# Side-chain replacements in a minibinder against a RiboL-PSP-HEPN domain

The target was a RiboL-PSP-HEPN domain-containing protein from Hyphomicrobiales.

Target sequence: MVDLNLTYVDELINVRHVLHGGARGAPKKVEDGSREGASINRSCVVMMSALLQAYVQDVFKICAIQALPTLNTDAVWAAYWKQMKGWGNPSADNIKTLFLKIGVSDVFDGLSWRNCPNTTVRSRLNQLNHVRNSIAHGATVLRVNDADYALTLVKIKTFRNYAEQFADRFEQHALGI

Starting binder: MRRKSRRDRTREYLEAQEEILAEILEALENSGDDDSPEVRREVYAALEPRQRRAIRAFEEENR

The predicted pose of the binder on its target:
């Protein structure tokens, strides 16, 4: 029911492909030593994080109204949401804390799918948002797990496919808890 | 002291919040101002401490 619209992310991925004539070779370096198209990859991460945040907020509203029916009044919802709007990036911990406020002790409990066990569901969210935070804070060299991290097109596609798979499953999982 | 199940504690938590929200709805209807800053502050003051305590309690339970 709640949709995650990845159309603009897919358009950016396509531009990245067209820029380099396909996915096979490394992109050209520009004058400052960075690779051509690096800003496209970074933009995809920022966009996916923002889209996931909005998606989770929409799912939360549905679950919150189910738990607290008086929230199904626009003015009451607006007052309620005002005190919660700073809930943070859609990391696993922040999402879990958000849903605790409506009495769901661990919204991720039991959530997994083919090739994505529960620990991976949580860690993929955390990694996406860690990389997003680094980009938003102006990092020129990205780091994950204390090592330099190359944000390649393959990694962008992996994050994109994860975001789609998460959005296909999270709403019904959260509603069933 | 009686031990309460997680389901009972969650139910009581949600019922307490719903009572607060019902009072807020009534206040909004009586004021005629759907976007009252005073009512929004009242919601925050009533809900936030309960939510913070519930989060801490759930985290302790899941240790």
């Amino acid at each position: 029911m709640v949709d995650l619209n990845l159309t603009y992310v897919d358009e950016l991925i396509n531009v990245r492909h067209v820029l380099h004539g396909g996915a096979r070779g490394a992109p050209k370096k520009v004058e400052d030593g960075s690779r051509e198209g690096a800003s496209i990859n970074r933009s995809c991460v920022v966009m996916m994080s923002a889209l996931l945040q909005a998606y989770v907020q929409d799912v939360f509203k549905i679950c919150a109204i189910q738990a607290l029916p008086t929230l199904n009044t626009d003015a009451v919802w607006a007052a309620y949401w005002k005190q919660m709007k700073g809930w943070g990036n859609p990391s696993a911990d922040n999402i879990k804390t958000l849903f605790l406020k409506i009495g769901v002790s661990d919204v991720f409990d039991g959530l997994s799918w083919r090739n994505c066990p529960n620990t991976t569901v949580r860690s993929r969210l955390n990694q996406l948002n860690h990389v997003r935070n680094s980009i938003a804070h102006g990092a020129t060299v990205l780091r994950v797990n204390d090592a330099d991290y190359a944000l390649t097109l393959v990694k962008i596609k992996t994050f994109r496919n994860y975001a789609e798979q998460f959005a296909d499953r999270f709403e019904q999982h959260a509603l069933g808890i | 002291m009686r031990r309460k199940s997680r389901r009972d504690r969650t139910r009581e938590y949600l019922e307490a919040q719903e009572e607060i929200l019902a009072e807020i709805l009534e206040a909004l209807e009586n004021s005629g101002d759907d976007d009252s800053p005073e009512v929004r502050r009242e919601v925050y003051a009533a809900l936030e401490p309960r939510q913070r305590r519930a989060i801490r309690a759930f985290e302790e339970e899941n240790r």

All structures and outcomes here were predicted by a model, not measured, and real binding may differ.

## Q17L, A22Q, L47F

In the starting binder, the first template, Gln17 lay against target Leu68 and hydrogen-bonded to the target's Lys101 backbone. Ala22 grazed target Thr70, and Leu47 rested on target Tyr80.

The variant ranked far lower, with no reliable placement on the target. Leucine's side chain cannot hydrogen-bond, which may have mattered at position 17.

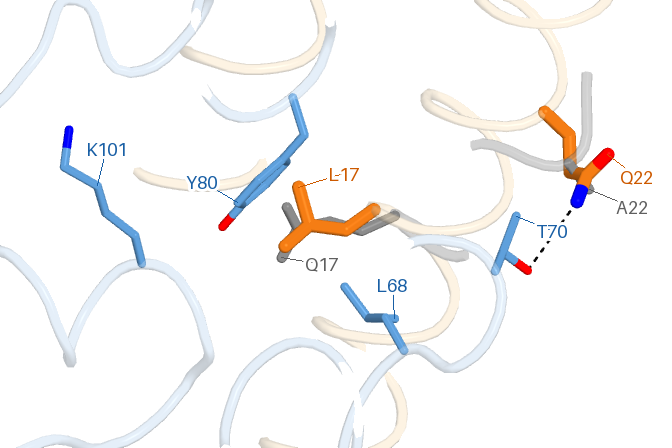
Q17L and A22Q (old side chains gray, new orange) near target Leu68, Thr70, Tyr80 and Lys101 (blue). The close-ups each come from a single predicted structure, whose polar contacts are dashed; the text follows the consensus of the predictions, so the two can differ.

## A22I, R40K, Y44L

Binder Ala22 brushed target Thr70, Arg40 met target Ala79 and the like-charged Lys82, and Tyr44 leaned on target Gln83.

This set ranked far below the template and gave no dependable complex. Leucine perhaps suited the polar Gln83 less than tyrosine did.

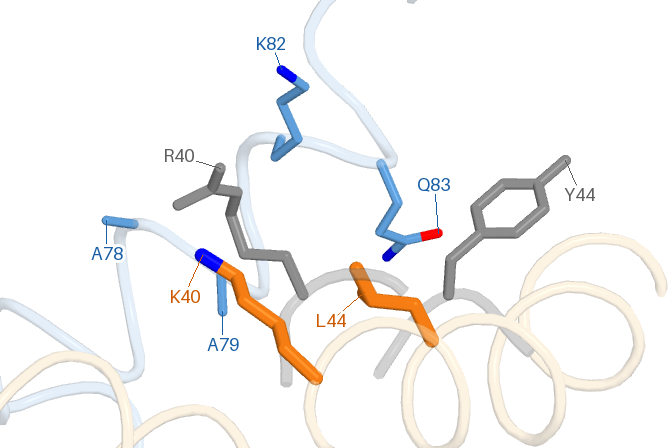
R40K and Y44L overlaid on the template's pose, beside target Ala79, Lys82 and Gln83.

## Y13H, L28R, E48Q

Binder Tyr13 covered target Lys101 to Gly103 and hydrogen-bonded to the Lys101 backbone. Leu28 sat on target Ala75 and Val76, while Glu48 skimmed target Gln83.

A much lower rank followed, and the binding mode was uncertain. Histidine may have been too short for the backbone bond, and arginine brought charge to a nonpolar patch.

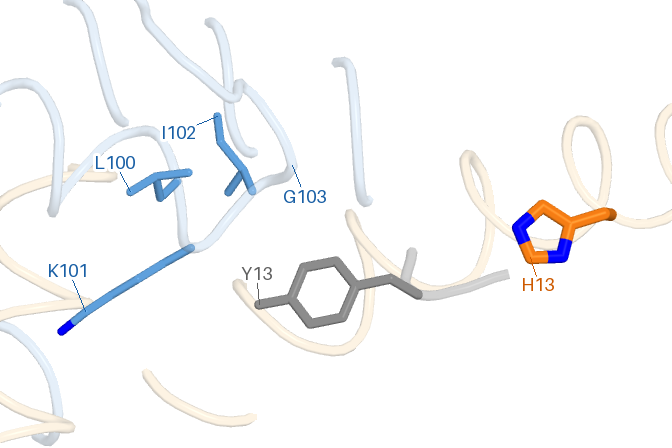
Y13H superimposed on the template's pose, with target Leu100 to Gly103.

## T10R, L28F, E59V

Binder Thr10 touched target Gly103, Leu28 contacted target Ala75 and Val76, and Glu59 had no consistent partner.

The variant ranked higher and became the template. Arg10 hydrogen-bonded to the backbone of target Ile102 and Gly103, Phe28 kept leucine's partners, and Val59 packed against target Leu100 and Lys101. Binder Leu21 and Tyr44 also gained contacts, while Gln17 lost its backbone bond and Arg40 and Val43 lost packing. Arginine's long reach and valine's nonpolar surface plausibly helped, though neither was tested alone.

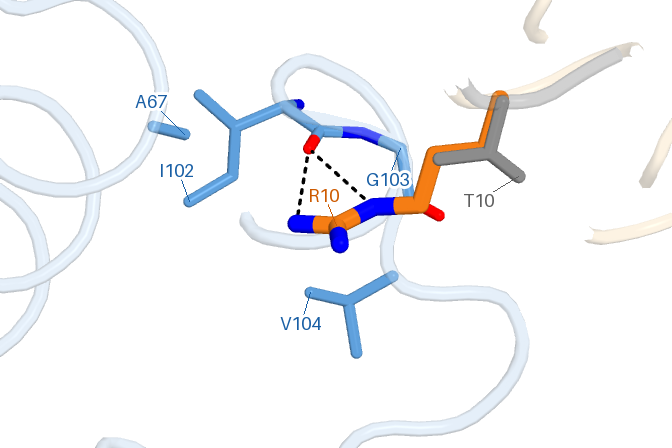
T10R beside target Ala67, Ile102, Gly103 and Val104.

## R6K, Q17L, L21I

Binder Arg6 just reached target Ser105, and Gln17 lay on target Leu68. Leu21 nestled among target Leu68, Thr70, Leu71, Val76 and Tyr80.

Against the new template, this ranked far lower. Lys6 and Leu17 kept the old contacts, but Ile21 lost target Val76 and Tyr80. Isoleucine branches nearer the backbone and probably filled this site less well.

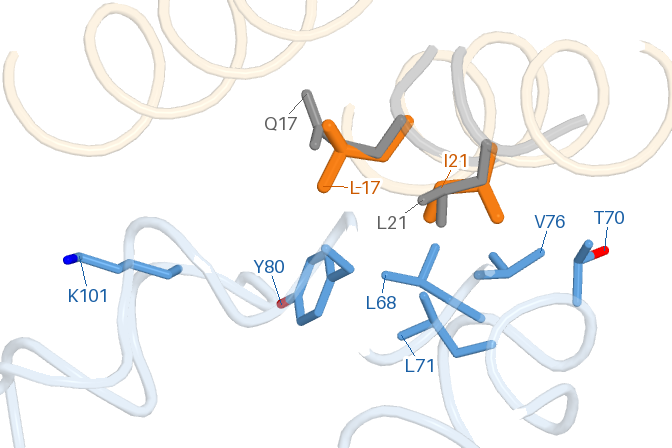
L21I and Q17L among target Leu68, Thr70, Leu71, Val76 and Tyr80.

## R6K, I55L, R63Q

Binder Ile55 packed against target Lys101, while Arg6 and Arg63 had only glancing contact with target Ser105 and Leu100, respectively.

The result ranked far lower and could not be placed with confidence. Shape at position 55 may have mattered, but the contacts did not explain so large a drop.

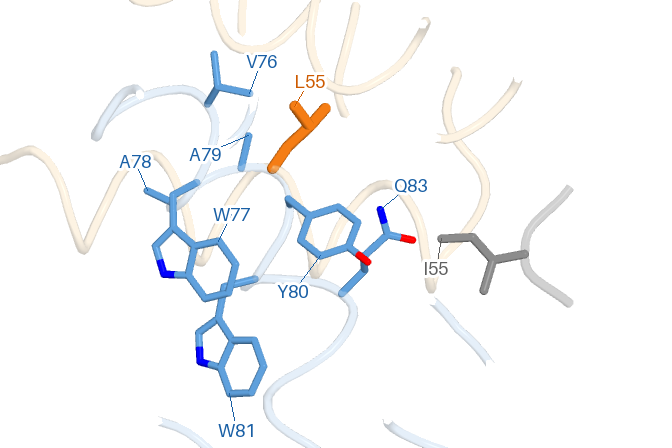
I55L laid onto the template's pose, with target Val76 to Trp81 and Gln83.

## Y13W, E18L, N62T

Binder Tyr13 bonded to the target's Lys101 backbone. Glu18 touched target Leu68 and hydrogen-bonded to both side chain and backbone of target Thr70. Asn62 grazed target Leu100.

These replacements ranked much lower, leaving no trustworthy pose. Likely causes were the loss of the tyrosine hydroxyl and the glutamate carboxylate, both hydrogen-bonding groups.

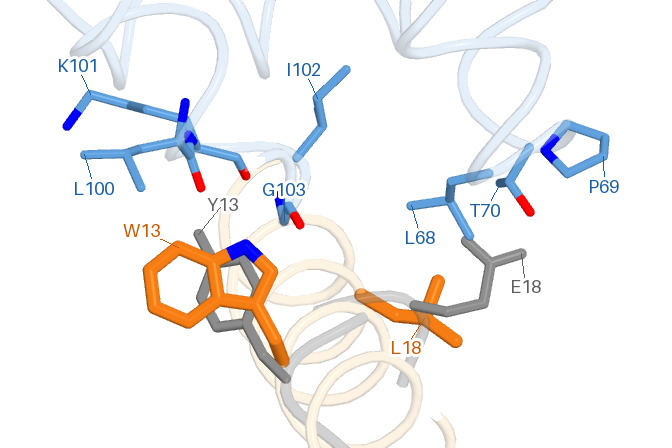
Y13W and E18L with target Leu68 to Thr70 and Leu100 to Gly103.

## Q17N, E18Q, L21K

All three binder residues touched target Leu68. Glu18 also bonded to target Thr70, and Leu21 extended to target Leu71, Val76 and Tyr80.

The variant ranked far lower, its position unresolved. Burying a charged lysine among largely nonpolar residues was the most obvious suspect.

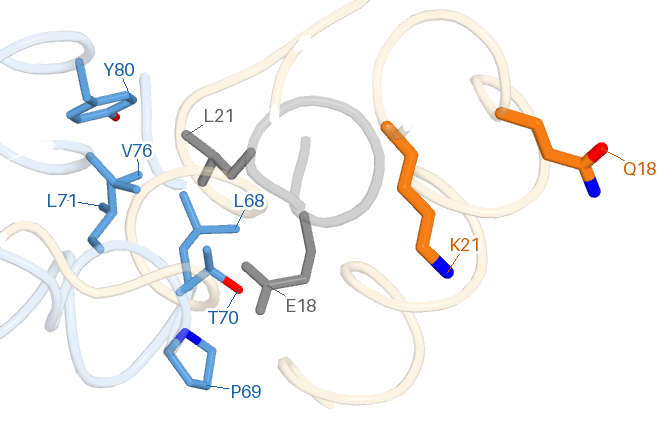
L21K and E18Q overlaid on the template's pose, near target Leu68, Thr70, Val76 and Tyr80.

## Y44R, Q51E, I55Q

On the binder's second helix, Tyr44 contacted target Ala79 and Lys82, Gln51 touched target Tyr80 and bonded to Gln83, and Ile55 met target Lys101.

This combination ranked lower. Arg44 and Glu51 both hydrogen-bonded to target Gln83, but Gln55 only skimmed target Leu100 and Lys101, and binder Leu21 lost target Tyr80. The polar contacts apparently did not repay the lost packing.

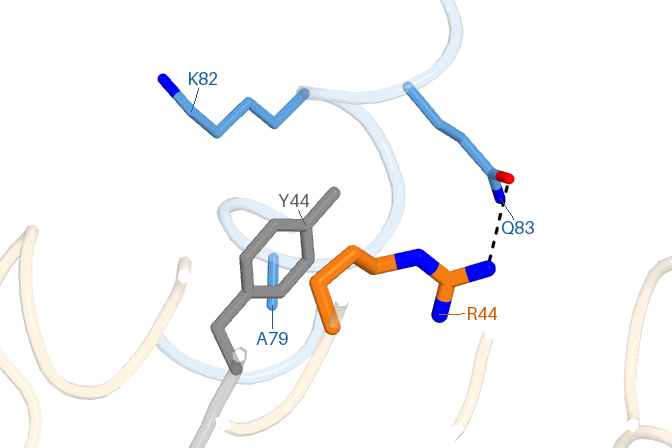
Y44R next to target Ala79, Lys82 and Gln83.

## E18K, L21P, I55T

Binder Glu18 bonded to target Thr70, Leu21 filled the site between target Leu68 and Tyr80, and Ile55 rested on target Lys101.

The rank was far lower, and no convincing complex emerged. Proline probably disturbed the first helix, and lysine could not accept hydrogen bonds as glutamate can.

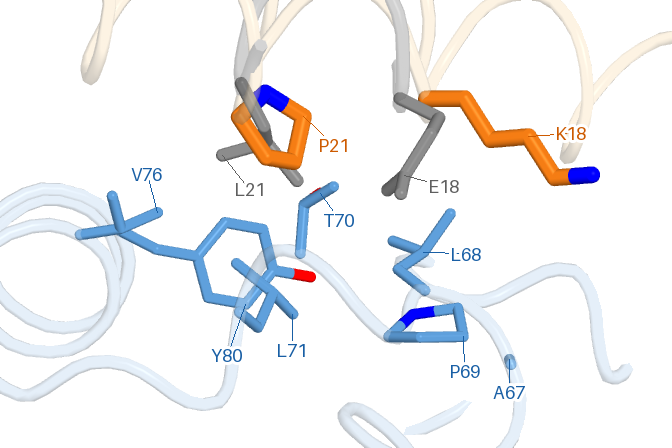
L21P and E18K near target Leu68, Thr70, Leu71, Val76 and Tyr80.

## L25F, E48D, N62L

Binder Leu25 lay against target Thr70 and Val76. Glu48 and Asn62 scarcely reached target Gln83 and Leu100, respectively.

The variant ranked well below the template and lacked a reliable pose. Since only Leu25 had been firmly engaged, a poor fit of the larger ring was a reasonable guess.

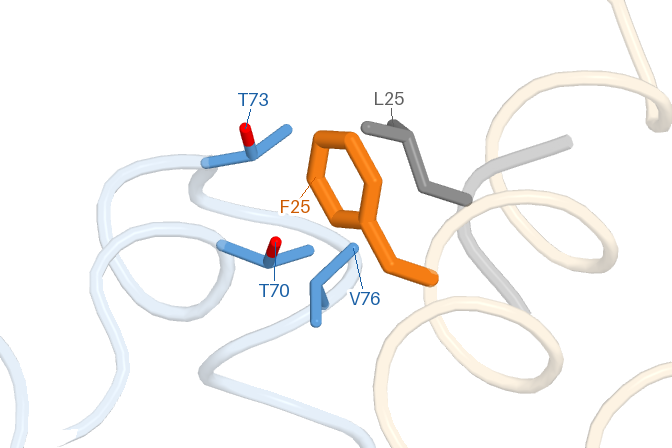
L25F superimposed on the template's pose, with target Thr70, Thr73 and Val76.

## F28P, E48F, V59T

Binder Phe28 covered target Ala75 and Val76, Glu48 brushed target Gln83, and Val59 met target Leu100 and Lys101.

Together the replacements ranked far lower. Pro28 made no lasting contact and Thr59 kept only target Leu100, although Phe48 picked up target Ala79 and Gln83. Lost packing and a proline within a helix likely outweighed that gain.

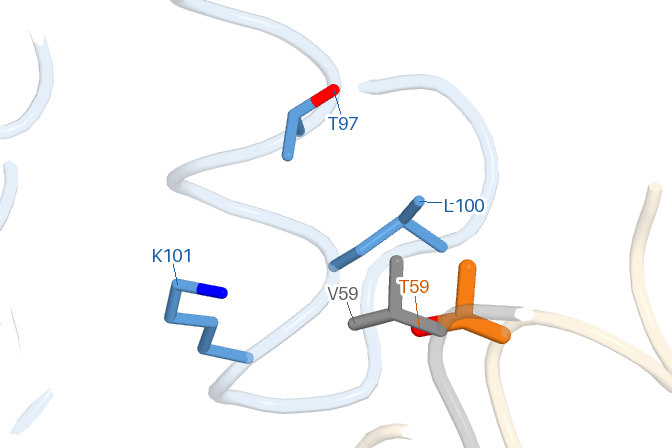
V59T beside target Thr97, Leu100 and Lys101.

## R10D, Y13F, L25N

Binder Arg10 and Tyr13 hydrogen-bonded to the target backbone from Lys101 to Gly103, and Leu25 sat on target Thr70 and Val76.

This variant ranked far lower and was modelled on a different surface. Asp10 met target Leu19 and His20, Phe13 met target Val15 and Ile40, and Asn25 bonded to the target's Ile135 backbone. Removing the donors at 10 and 13 may have undermined the original pose.

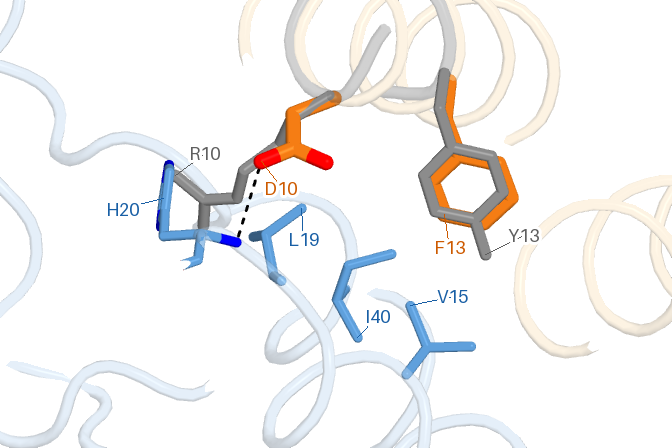
R10D and Y13F near target Val15, Leu19, His20 and Ile40, with the old binder laid onto the new pose.

## E15R, L21A, Q51G

Binder Glu15 had no regular partner, Leu21 occupied the hydrophobic site around target Leu71, and Gln51 engaged target Tyr80 and Gln83.

A far lower rank resulted, without a credible placement. Alanine presumably left a cavity, while glycine removed a hydrogen bond and may have loosened the helix.

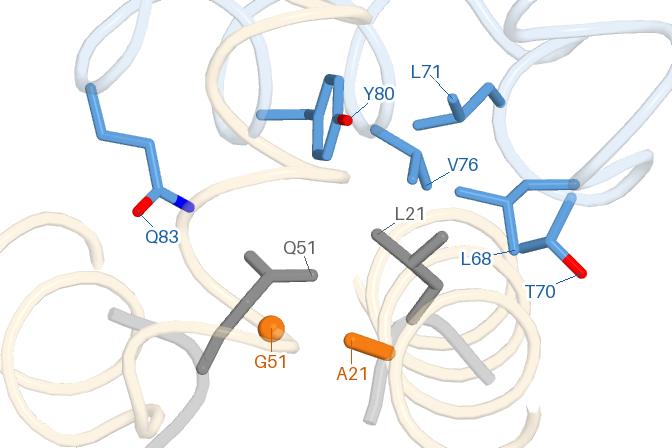
L21A and Q51G overlaid on the template's pose, near target Leu68, Leu71, Tyr80 and Gln83.

## E18D, A22Q, L47F

Binder Glu18 touched target Leu68 and bonded to target Thr70, which Ala22 only grazed. Leu47 by now had no stable target contact.

The variant ranked higher and was carried forward as the template. Asp18 and Gln22 both hydrogen-bonded to target Thr70, while Phe47 stayed unengaged. Elsewhere, binder Ile24 gained target Val76, and Glu48 formed a salt bridge with target Lys82. These polar pairings may explain the gain. A22Q and L47F had also been in the first variant, casting suspicion on Q17L there, although the template differed.

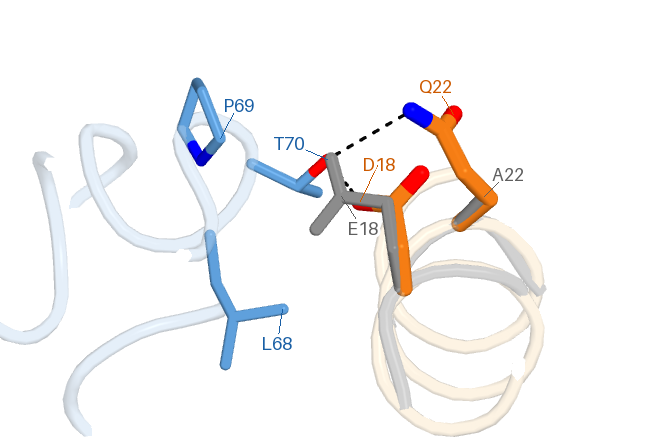
E18D and A22Q beside target Leu68, Pro69 and Thr70.

## R40I, Q51H, V59R

Binder Arg40 skimmed target Ala75 and Ala78, Gln51 lay on target Tyr80 and bonded to Gln83, and Val59 contacted target Leu100 and Lys101.

This set ranked much lower, with no settled pose. Arg59 may have repelled target Lys101, and histidine may have missed glutamine's hydrogen bond.

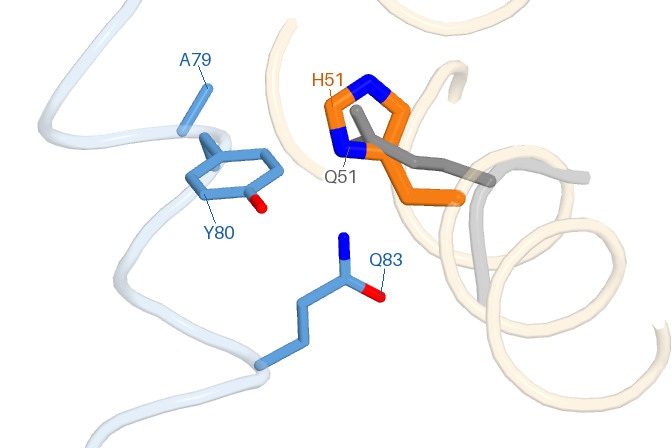
Q51H laid onto the template's pose, with target Ala79, Tyr80 and Gln83.

## I24Y, L25F, D34E

Binder Ile24 touched target Val76 and Ala79, Leu25 met target Thr70 and Val76, and Asp34, in the loop, rested on target Ala75.

The variant ranked far lower. Tyr24 kept the same partners, Phe25 traded target Thr70 for Thr73, and Glu34 lost steady contact. Both variants carrying L25F fared badly, hinting that the ring fitted poorly.

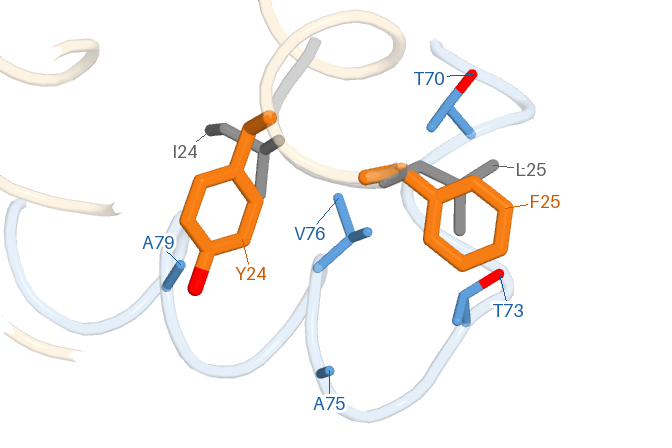
L25F and I24Y near target Thr70, Thr73, Val76 and Ala79.

## The final design and what the target favored

The best design carried T10R, E18D, A22Q, L28F, L47F and E59V. It ranked far higher than the start, with a confidently predicted interface.

Final binder: MRRKSRRDRRREYLEAQDEILQEILEAFENSGDDDSPEVRREVYAAFEPRQRRAIRAFVEENR

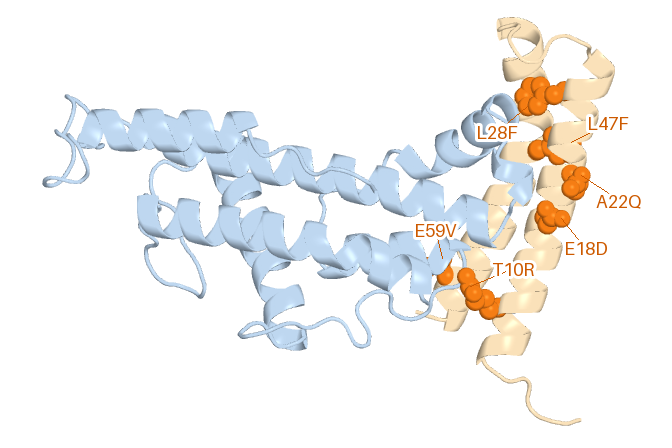
The final complex, with the target pale blue, the binder pale orange and side chains changed from the start as orange spheres.

Because replacements always came in groups, preferences at single positions remained inferences. On the binder's first helix, the predictions favored leucine at 21 in the hydrophobic site of target Leu68, Leu71, Val76 and Tyr80, flanked by binder Leu14, Gln17, Ile24, Leu25 and Phe28. They also favored long hydrogen-bond donors, Arg10 and Tyr13, for the target backbone at Lys101 to Gly103, and polar Asp18 and Gln22 for target Thr70.

On the second helix, they favored Tyr44 and an acidic residue at 48 by target Lys82, Gln51 for target Gln83, and nonpolar, branched Ile55 and Val59 against target Lys101. They argued against proline in the first helix, shrinking, reshaping or charging position 21, leucine at 17, phenylalanine at 25, polar side chains at 55 or 59, and removing the groups that bonded to the target backbone from 10 and 13.